# A Polar, Charged Groove with Greasy Edges: Minibinder Recognition of a Flavin Reductase

The target is a bacterial flavin reductase, an enzyme that reduces flavins; the sequence shown may be one domain of it. The site poses a mixed chemical problem. Acidic residues (Glu52, Asp57, Asp121, Glu127) lie near basic ones (Lys47, Arg56), the backbone around Cys48 and His49 can accept or donate hydrogen bonds, and Leu51, Pro53, Leu54 and Pro83 offer nonpolar surface. A binder must satisfy all three features at once. No binding was measured here: every structure and every outcome is computed.

Target sequence: MASILERVPWATWVMTLSYDGNRAGMVVRWVQRCATEPVLVSVAVKKCHSLEPLIRDSRGFALNLIDESDRLLLKKFDSYHAPDELGDPFDALEVSRWATGSPILKRARAAIDCEVVRHLDLEADCELFIGQVHEAKIVTPGG

Starting binder, a 71-residue minibinder: MPKYDIEKERKYGNKEQYTVRNEKGKLVAVINLKKKSPDSDEITGIALAKHNKEARRNASIILSQFKKFIQ

Structure prediction before any mutation:
Amino acid sequence: MASILERVPWATWVMTLSYDGNRAGMVVRWVQRCATEPVLVSVAVKKCHSLEPLIRDSRGFALNLIDESDRLLLKKFDSYHAPDELGDPFDALEVSRWATGSPILKRARAAIDCEVVRHLDLEADCELFIGQVHEAKIVTPGG
Amino acid sequence: MPKYDIEKERKYGNKEQYTVRNEKGKLVAVINLKKKSPDSDEITGIALAKHNKEARRNASIILSQFKKFIQ
Repeated sequence: MASILERVPWATWVMTLSYDGNRAGMVVRWVQRCATEPVLVSVAVKKCHSLEPLIRDSRGFALNLIDESDRLLLKKFDSYHAPDELGDPFDALEVSRWATGSPILKRARAAIDCEVVRHLDLEADCELFIGQVHEAKIVTPGG
Repeated sequence: MPKYDIEKERKYGNKEQYTVRNEKGKLVAVINLKKKSPDSDEITGIALAKHNKEARRNASIILSQFKKFIQ
């Protein structure tokens, strides 16, 4: 089973959001456009990830396309949360904001700014968030 | 003394997730548990507690109310 499923294309993103003055983010990979009118994307998120309820309450997120080789950036957003989590992962990162107000990482190759329109509890180890795309732009050309 | 609204949001395997909201309905904490047995729990993560001003100020109150909720 594993060989062909691993050939299904994916990219590396940092999903970012803002809630009540706080910024959060996590690495996600299973991102797919799933409609064109309106433009929708789907994002798989592991069940019980600490950011899951924040995504629902913020009602918005951005997807920041990151080169998989950018290991330092990805480590900042690697998807674990412990009681003693250190620091703000956005510290020392340049951030802008687009239509939804979710953080956009200026060092991303591209970003997709979304409003959450659905979330689906799958009977599996992940759930699915559906975002309606408000803006999608190249951020750093030549990536 | 602040009174928090605590809800169990999700369960998957031995993992459970709870939200903690203040009186205004704002999310102040997300608490993840790993159930080792019916009477043994390990908190494996608390989102927003370190980055939310209210949660930082009232952490012991939130944890006390949470522990009573899951008893």

## 1. Glu9Gln/Lys15His/Arg21His/Gly45Ala

The starting design was the first running best. In it, Glu9 on strand 1 formed a salt bridge with the target's Arg56, and Arg21 on strand 2 formed one with Asp57. Lys15, also on strand 2, lay against Cys48, while Gly45 on strand 4 only grazed His81 and Pro83. With all four replacements, binding was expected to decrease sharply relative to the running best, which stayed in place. The model found no trustworthy placement, so there were no new contacts to read. Gln cannot replace the charge of Glu9, which may have contributed.

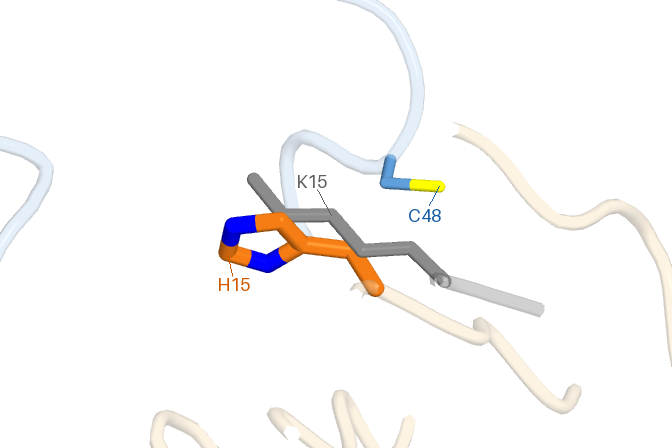
Lys15His beside the target's Cys48, with the old side chain gray, the new one orange and the target's residues blue. These views use one predicted model apiece and draw its polar contacts as dashes; the text follows the consensus of the predictions, so the two can differ.

## 2. Arg10Tyr/Gln17Glu/Gly25Glu/Lys50Asn

Arg10 on strand 1 formed salt bridges with the target's Glu52, Asp121 and Glu127, though near the like-charged Arg56. Gln17 on strand 2 hydrogen-bonded to the backbone of Cys48 and His49 and lay against Cys48 and Pro53. Gly25, in a loop, had no steady contact; Lys50 on strand 4 had only marginal ones. Against the target, this candidate was predicted to perform far worse than the running best, and it was dropped. Again no dependable pose emerged. Tyr10 has no positive charge to offer the acidic cluster, a plausible part of the problem.

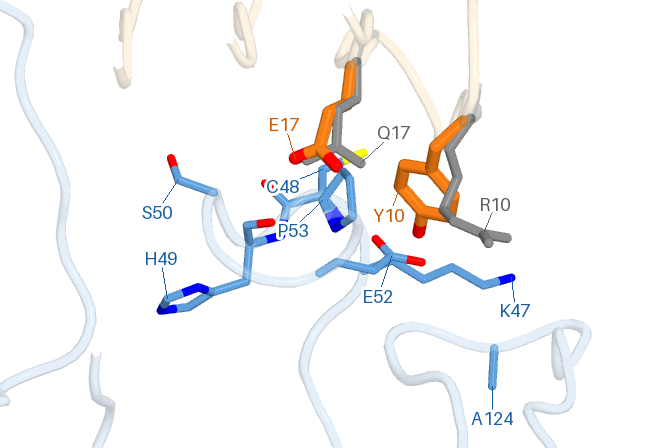
Arg10Tyr and Gln17Glu laid onto the earlier design's pose, near the target's Lys47, Cys48, His49, Glu52 and Pro53.

## 3. Arg10Leu/Ala47Phe

Arg10 again stood at the acidic cluster; Ala47 on strand 4 rested on the target's Ser50. With this pair, the overall complex was predicted to be more loosely bound, and the running best was kept. Leu10 still touched Lys47 and Cys48 but made no salt bridges. Phe47 moved to Pro83, and Leu48 lost its contact with Asn22. The missing charge at position 10 probably mattered, though the pair does not separate the two effects.

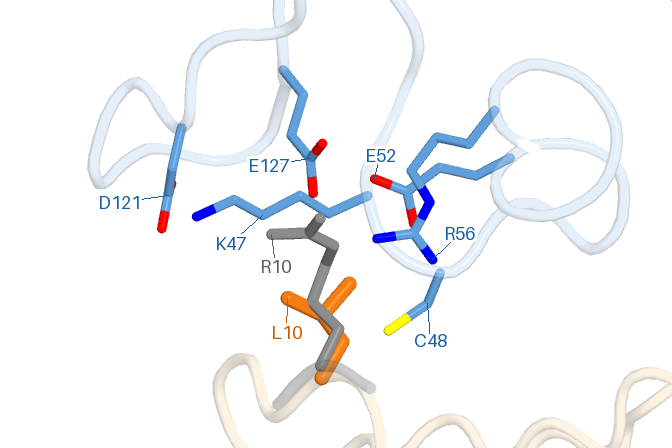
Arg10Leu near the target's Lys47, Cys48, Glu52, Asp121 and Glu127.

## 4. Lys15Trp/Ser64Glu

Lys15 lay against the target's Cys48, whereas Ser64, on the helix, had no steady contact. The double replacement was predicted to render the binder much stickier toward the target, and it became the running best. Trp15 covered both Cys48 and His81. Ala49 gained Pro83, and the side chain of His51 hydrogen-bonded to the backbone of Ser50, while Ala47 and Leu48 gave up contacts. The broad aromatic surface of Trp likely helped; Glu64 touched nothing steadily, and its share is unknown.

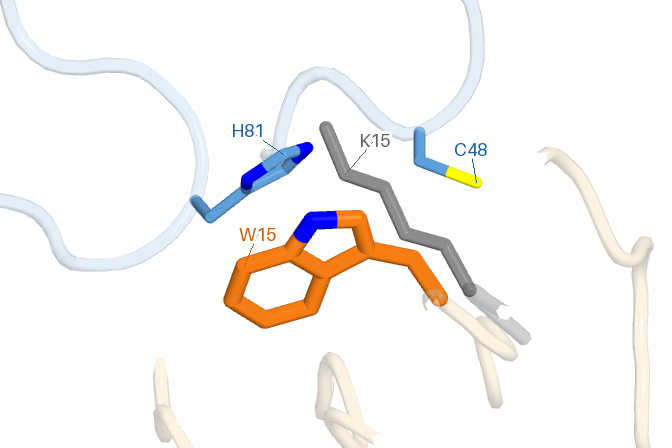
Lys15Trp against the target's Cys48 and His81.

## 5. Gln17Leu/Gly25Met/Asn52Tyr

Gln17 held the backbone of the target's Cys48 and His49 by hydrogen bonds; Gly25 and Asn52, both in loops, touched Tyr19 and Asn22 only lightly. The interface with these replacements was predicted to be less stable, and the candidate was set aside. Leu17 kept Cys48 and Pro53 but lost both hydrogen bonds. Met25 found no steady partner, while Tyr52 reached Leu54. Elsewhere, Leu27 lost its backbone hydrogen bond to Tyr19, and His51 lost its bond to Ser50. A nonpolar side chain at 17 leaves polar backbone unsatisfied, a likely but unisolated cause.

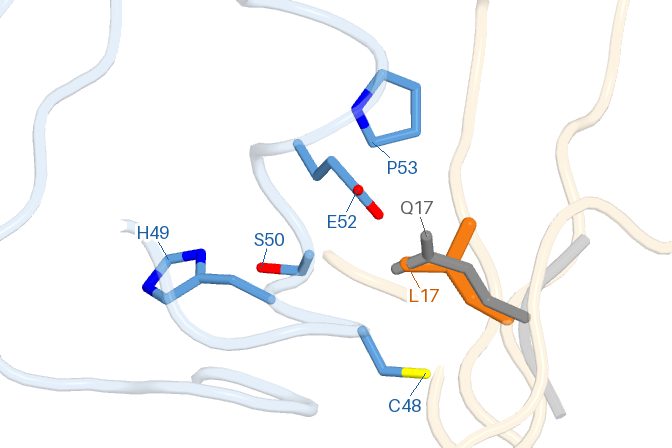
Gln17Leu near the target's Cys48, His49, Ser50, Glu52 and Pro53.

## 6. Ala47Phe/His51Phe/Asn58Asp/Ser60Gly

In the running best, Ala47 now touched the target's His81, and His51, in a loop, bonded to the Ser50 backbone and lay on Leu54. Asn58 and Ser60, on the helix, made no steady contact. The predicted binding call was a gain, and all four replacements were carried forward. Phe47 stayed on His81, Phe51 covered Leu51 and Leu54, and Lys50 gained a salt bridge with Asp84. Phe51 probably suited its two leucine neighbors better than polar His, but the group was tested only together.

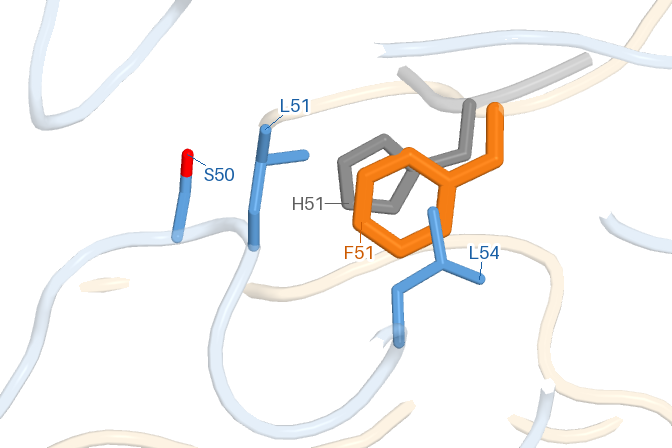
His51Phe near the target's Ser50, Leu51 and Leu54.

## 7. Phe47Ala/Phe51Gly

This candidate cut back both new aromatics: Phe47, on the target's His81, and Phe51, on Leu51 and Leu54. Binding was expected to fall far below that of the running best, which was retained. Ala47 merely brushed Ser50 and Pro83, and Gly51 brushed Asn22. Leu27 lost Asp57, and Asn32 lost its contacts with His81. The loss of nonpolar surface is the simplest explanation, without showing which Phe mattered more.

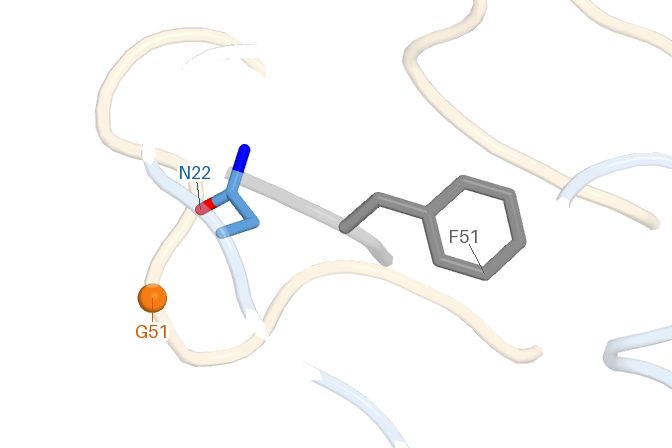
Phe51Gly near the target's Asn22, with the old binder laid onto the new pose.

## 8. Arg10Lys/Lys50Pro/Phe69Leu

Arg10 now bridged the target's Asp121 and Glu127 but sat close to the like-charged Lys47 and Arg56. Lys50 paired with Asp84, and Phe69, on the helix, had no steady contact. Against the target, the triple variant was predicted to perform better than the running best, and it took that place. Lys10 bridged Glu52 and Glu127 and kept Cys48. Pro50 lost Asp84, Trp15 gained a hydrogen bond to His81, and Asn32 bonded to the His81 backbone. Keeping a positive charge at 10 while easing the like-charge crowding may have helped, but the three changes were not separated.

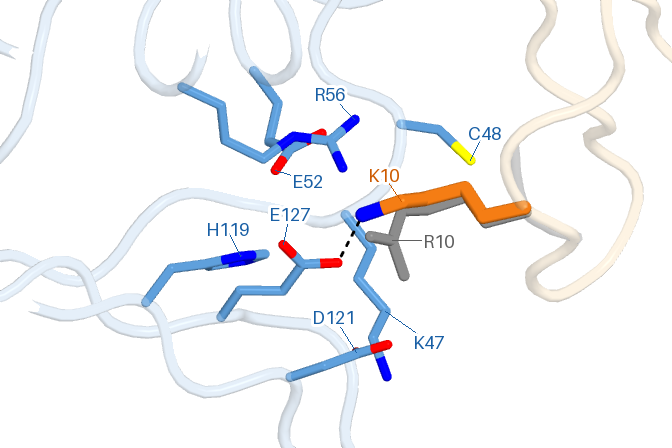
Arg10Lys near the target's Lys47, Glu52, Arg56, Asp121 and Glu127.

## 9. Thr19Phe/Arg21His/Phe47Ser

Thr19 on strand 2 lay on the target's Pro53, Arg21 bridged Asp57, and Phe47 now rested on Ala82. With these replacements, the complex was predicted to be far more loosely bound, so nothing was carried forward. The binder shifted on its target. Phe19 kept Pro53, His21 lost Asp57, and Ser47 made only faint contacts. Glu9 also lost Arg56, and Trp15 its bond to His81. Losing the Arg21 charge pair is one reasonable contributor among several.

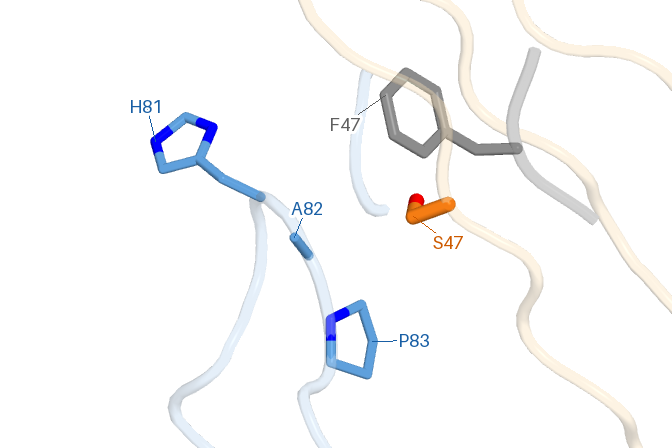
Phe47Ser near the target's His81, Ala82 and Pro83.

## 10. Gln17Ile/Arg21Tyr

Gln17 bonded to the backbone of the target's Cys48 and His49; Arg21 bridged Asp57. The pair was predicted to render the binder much less sticky toward the target, leaving the running best unchanged. Ile17 retained Cys48 and Pro53 without the hydrogen bonds, and Tyr21 had no steady contact. Leu27 moved its backbone hydrogen bond from Tyr19 to Asn22. Both replacements removed polar pairing that the new side chains did not restore, which fits the result.

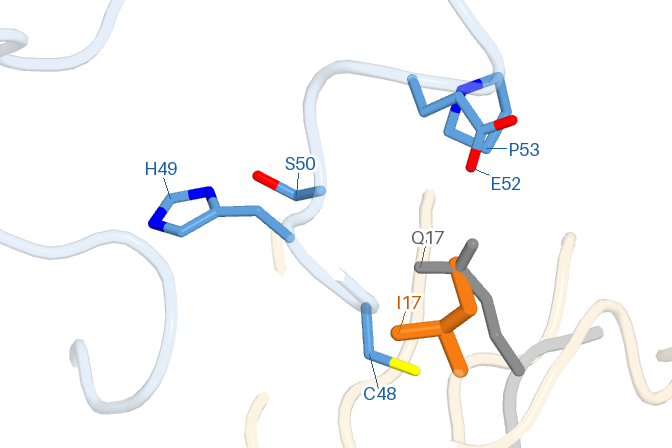
Gln17Ile near the target's Cys48, His49, Ser50, Glu52 and Pro53.

## 11. Tyr12Gln/Trp15Pro/Gln17Pro/Asn52Ser

Tyr12 on strand 1 lay on the target's Lys47, Ala124 and Asp125 and bonded to the Asp125 backbone. Trp15 covered Cys48 and His81, Gln17 held the Cys48 and His49 backbone, and Asn52 barely met Asn22. The interface was predicted to be much less stable than before, and the running best stood. No credible pose was found. Proline fits poorly within a strand, so the two placed in strand 2 may have disturbed the binder itself.

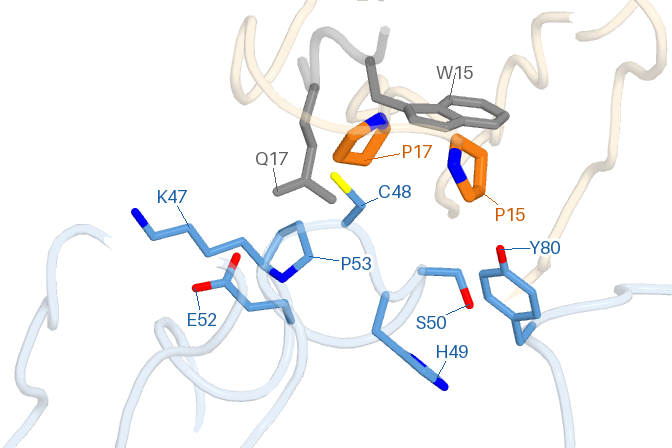
Trp15Pro and Gln17Pro near the target's Cys48, His49, Pro53 and Tyr80.

## 12. Arg21Lys/Ala49Val/Pro50Leu

Arg21 bridged the target's Asp57, while Ala49 and Pro50, on strand 4, had only slight contacts around Pro83. The predicted binding call was a loss, and the candidate was not kept. Val49 gained firmer contact with Ser50 and Pro83, but Lys21 and Leu50 held nothing steadily, and Tyr12 lost its bond to the Asp125 backbone. Lys keeps the positive charge, yet here it did not pair with Asp57; that lost bridge may outweigh the gain at 49.

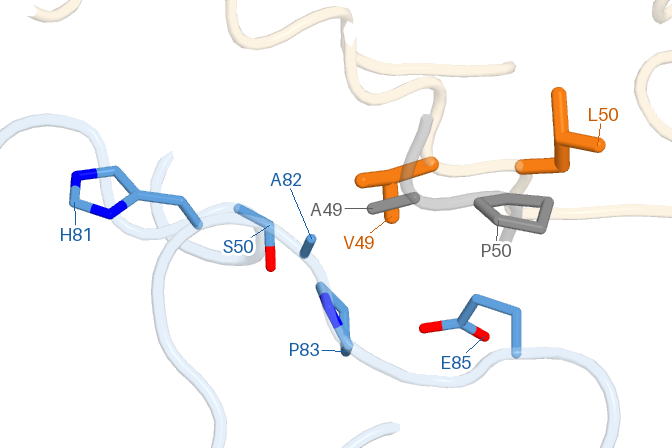
Ala49Val and Pro50Leu near the target's Ser50, Ala82, Pro83 and Glu85.

## 13. Tyr12Glu/Gln17Lys/Phe47Leu/Phe51Leu

Tyr12 touched the target's Lys47, Ala124 and Asp125, Gln17 the Cys48 and His49 backbone, Phe47 Ala82, and Phe51 Leu51 and Leu54. Binding was expected to decrease greatly relative to the running best, which remained. The model gave no settled arrangement. Glu12 would bring a negative charge toward Asp125, a possible source of repulsion, but four simultaneous changes prevent any assignment.

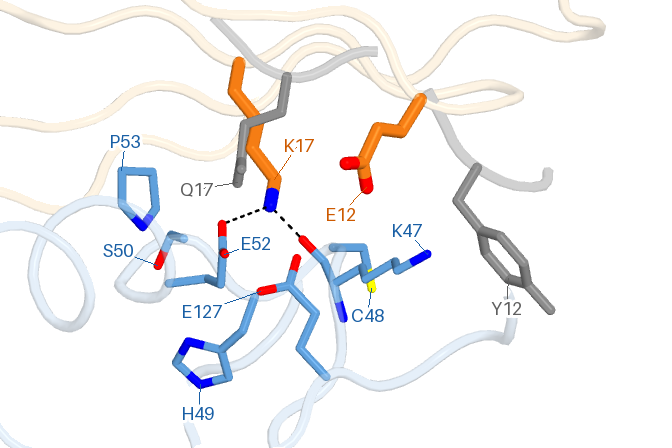
Tyr12Glu and Gln17Lys near the target's Lys47, Cys48, His49, Pro53 and Glu127.

## 14. Leu48Glu/Lys53Tyr

Leu48 on strand 4 made slight contact with the target's Ala82 and Pro83; Lys53, on the helix, made none that lasted. This candidate was predicted to perform far worse than the running best and was discarded. Neither Glu48 nor Tyr53 had a steady contact. The contacts do not explain so large a drop.

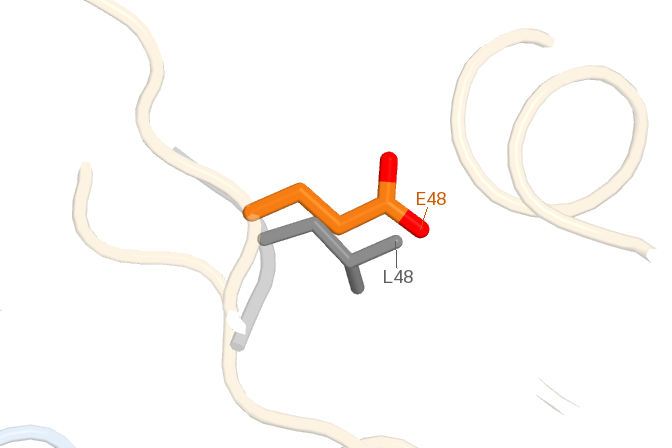
Leu48Glu, with no target residue close enough to be drawn.

## 15. Trp15Lys/Phe51His

Trp15 met the target's Cys48 and His81, and Phe51 met Leu51 and Leu54. With both replaced, the complex was predicted to be much more loosely bound, and the running best was kept. The pose shifted: Lys15 held only Cys48, His51 moved to Asp88, and Asn32 lost His81, although Lys26 gained a salt bridge with Asp20. The loss of two aromatic surfaces probably outweighed that new bridge.

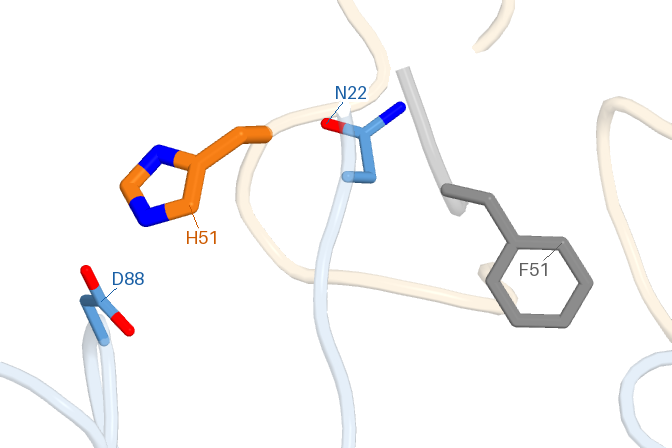
Phe51His near the target's Asn22 and Asp88, with the old binder laid onto the new pose.

## 16. Tyr12Arg/Leu27Tyr

Tyr12 lay on the target's Lys47, Ala124 and Asp125. Leu27, in a loop, touched Tyr19, Pro53, Leu54 and Asp57 and made a backbone hydrogen bond to Tyr19. The pair was predicted to render the binder far less sticky toward the target, and it was rejected. No reliable pose was available. Arg12 would bring a positive charge near Lys47, a possible penalty, but Tyr27 cannot be excluded as the cause.

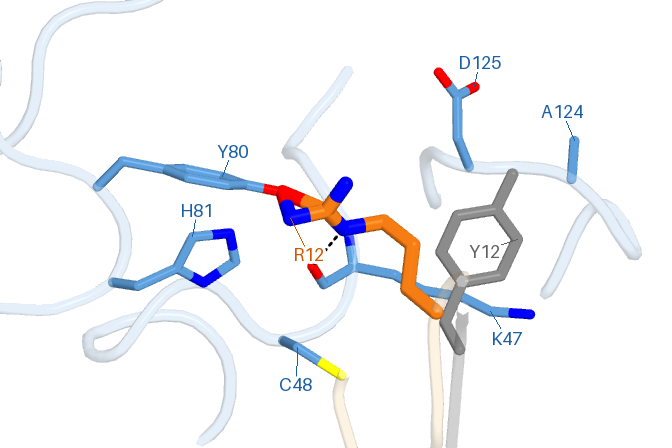
Tyr12Arg near the target's Lys47, His81, Ala124 and Asp125.

## 17. Lys10Glu/Gln17Asp/Leu48Trp/Phe51Leu

Lys10 bridged the target's Glu52 and Glu127, Gln17 held the Cys48 and His49 backbone, Leu48 made slight contacts, and Phe51 covered Leu51 and Leu54. The interface was predicted to be far less stable than that of the running best, which was left unaltered. No convincing pose resulted. Glu10 would set a negative charge against an acidic cluster, a likely contributor within an unseparated group.

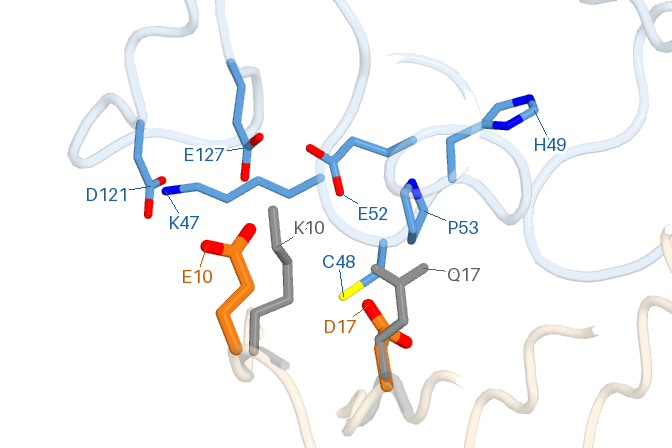
Lys10Glu and Gln17Asp laid onto the earlier design's pose, near the target's Lys47, Cys48, Glu52, Asp121 and Glu127.

## The overall best design

The best design was the candidate carrying Arg10Lys/Lys50Pro/Phe69Leu on top of the earlier accepted replacements. It was predicted to bind far better than the starting design.

Final binder: MPKYDIEKEKKYGNWEQYTVRNEKGKLVAVINLKKKSPDSDEITGIFLAPFNKEARRDAGIILEQFKKLIQ

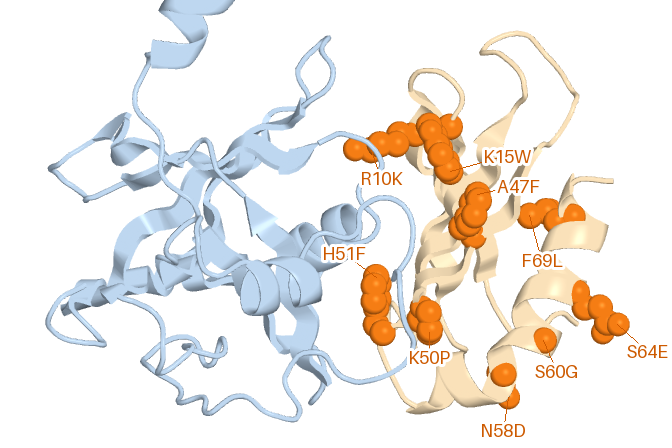
The whole final complex, with the target pale blue, the binder pale orange and the side chains that differ from the start shown as orange spheres.

## What this target wants from a binder

The predictions favor a positive side chain at position 10, facing the target's Glu52 and Glu127. Lys appeared in the best design and Arg served earlier, whereas Leu, Tyr and Glu all accompanied losses. At 21, they favor Arg for Asp57; His, Tyr and even Lys went with weaker predictions. Glu9 complements Arg56.

At 17, Gln stands out because it bonds to the Cys48 and His49 backbone while touching Pro53. Acidic, basic, nonpolar and proline replacements there all came with losses, though always alongside other changes. Tyr12 joins aromatic contact to a backbone hydrogen bond at Asp125, and none of Gln, Glu or Arg matched it in the groups tried.

Broad aromatics are favored at 15, where Trp spans Cys48 and His81, and at 51, where Phe covers Leu51 and Leu54. Phe47 is supported more cautiously: it arrived once in a losing pair and once in a winning group, and later replacements of it coincided with losses. Leu27 supplies nonpolar contact near Tyr19 and Leu54, though only one alternative was tried.

What to avoid, then, is reversing charge at the acidic cluster, giving up the hydrogen bonds of Gln17, placing proline in strand 2, or trimming the aromatic surfaces. Leu48 also deserves caution, for reasons the contacts leave unclear. Because the replacements came in groups, these remain preferences of the model, not proven rules for each residue.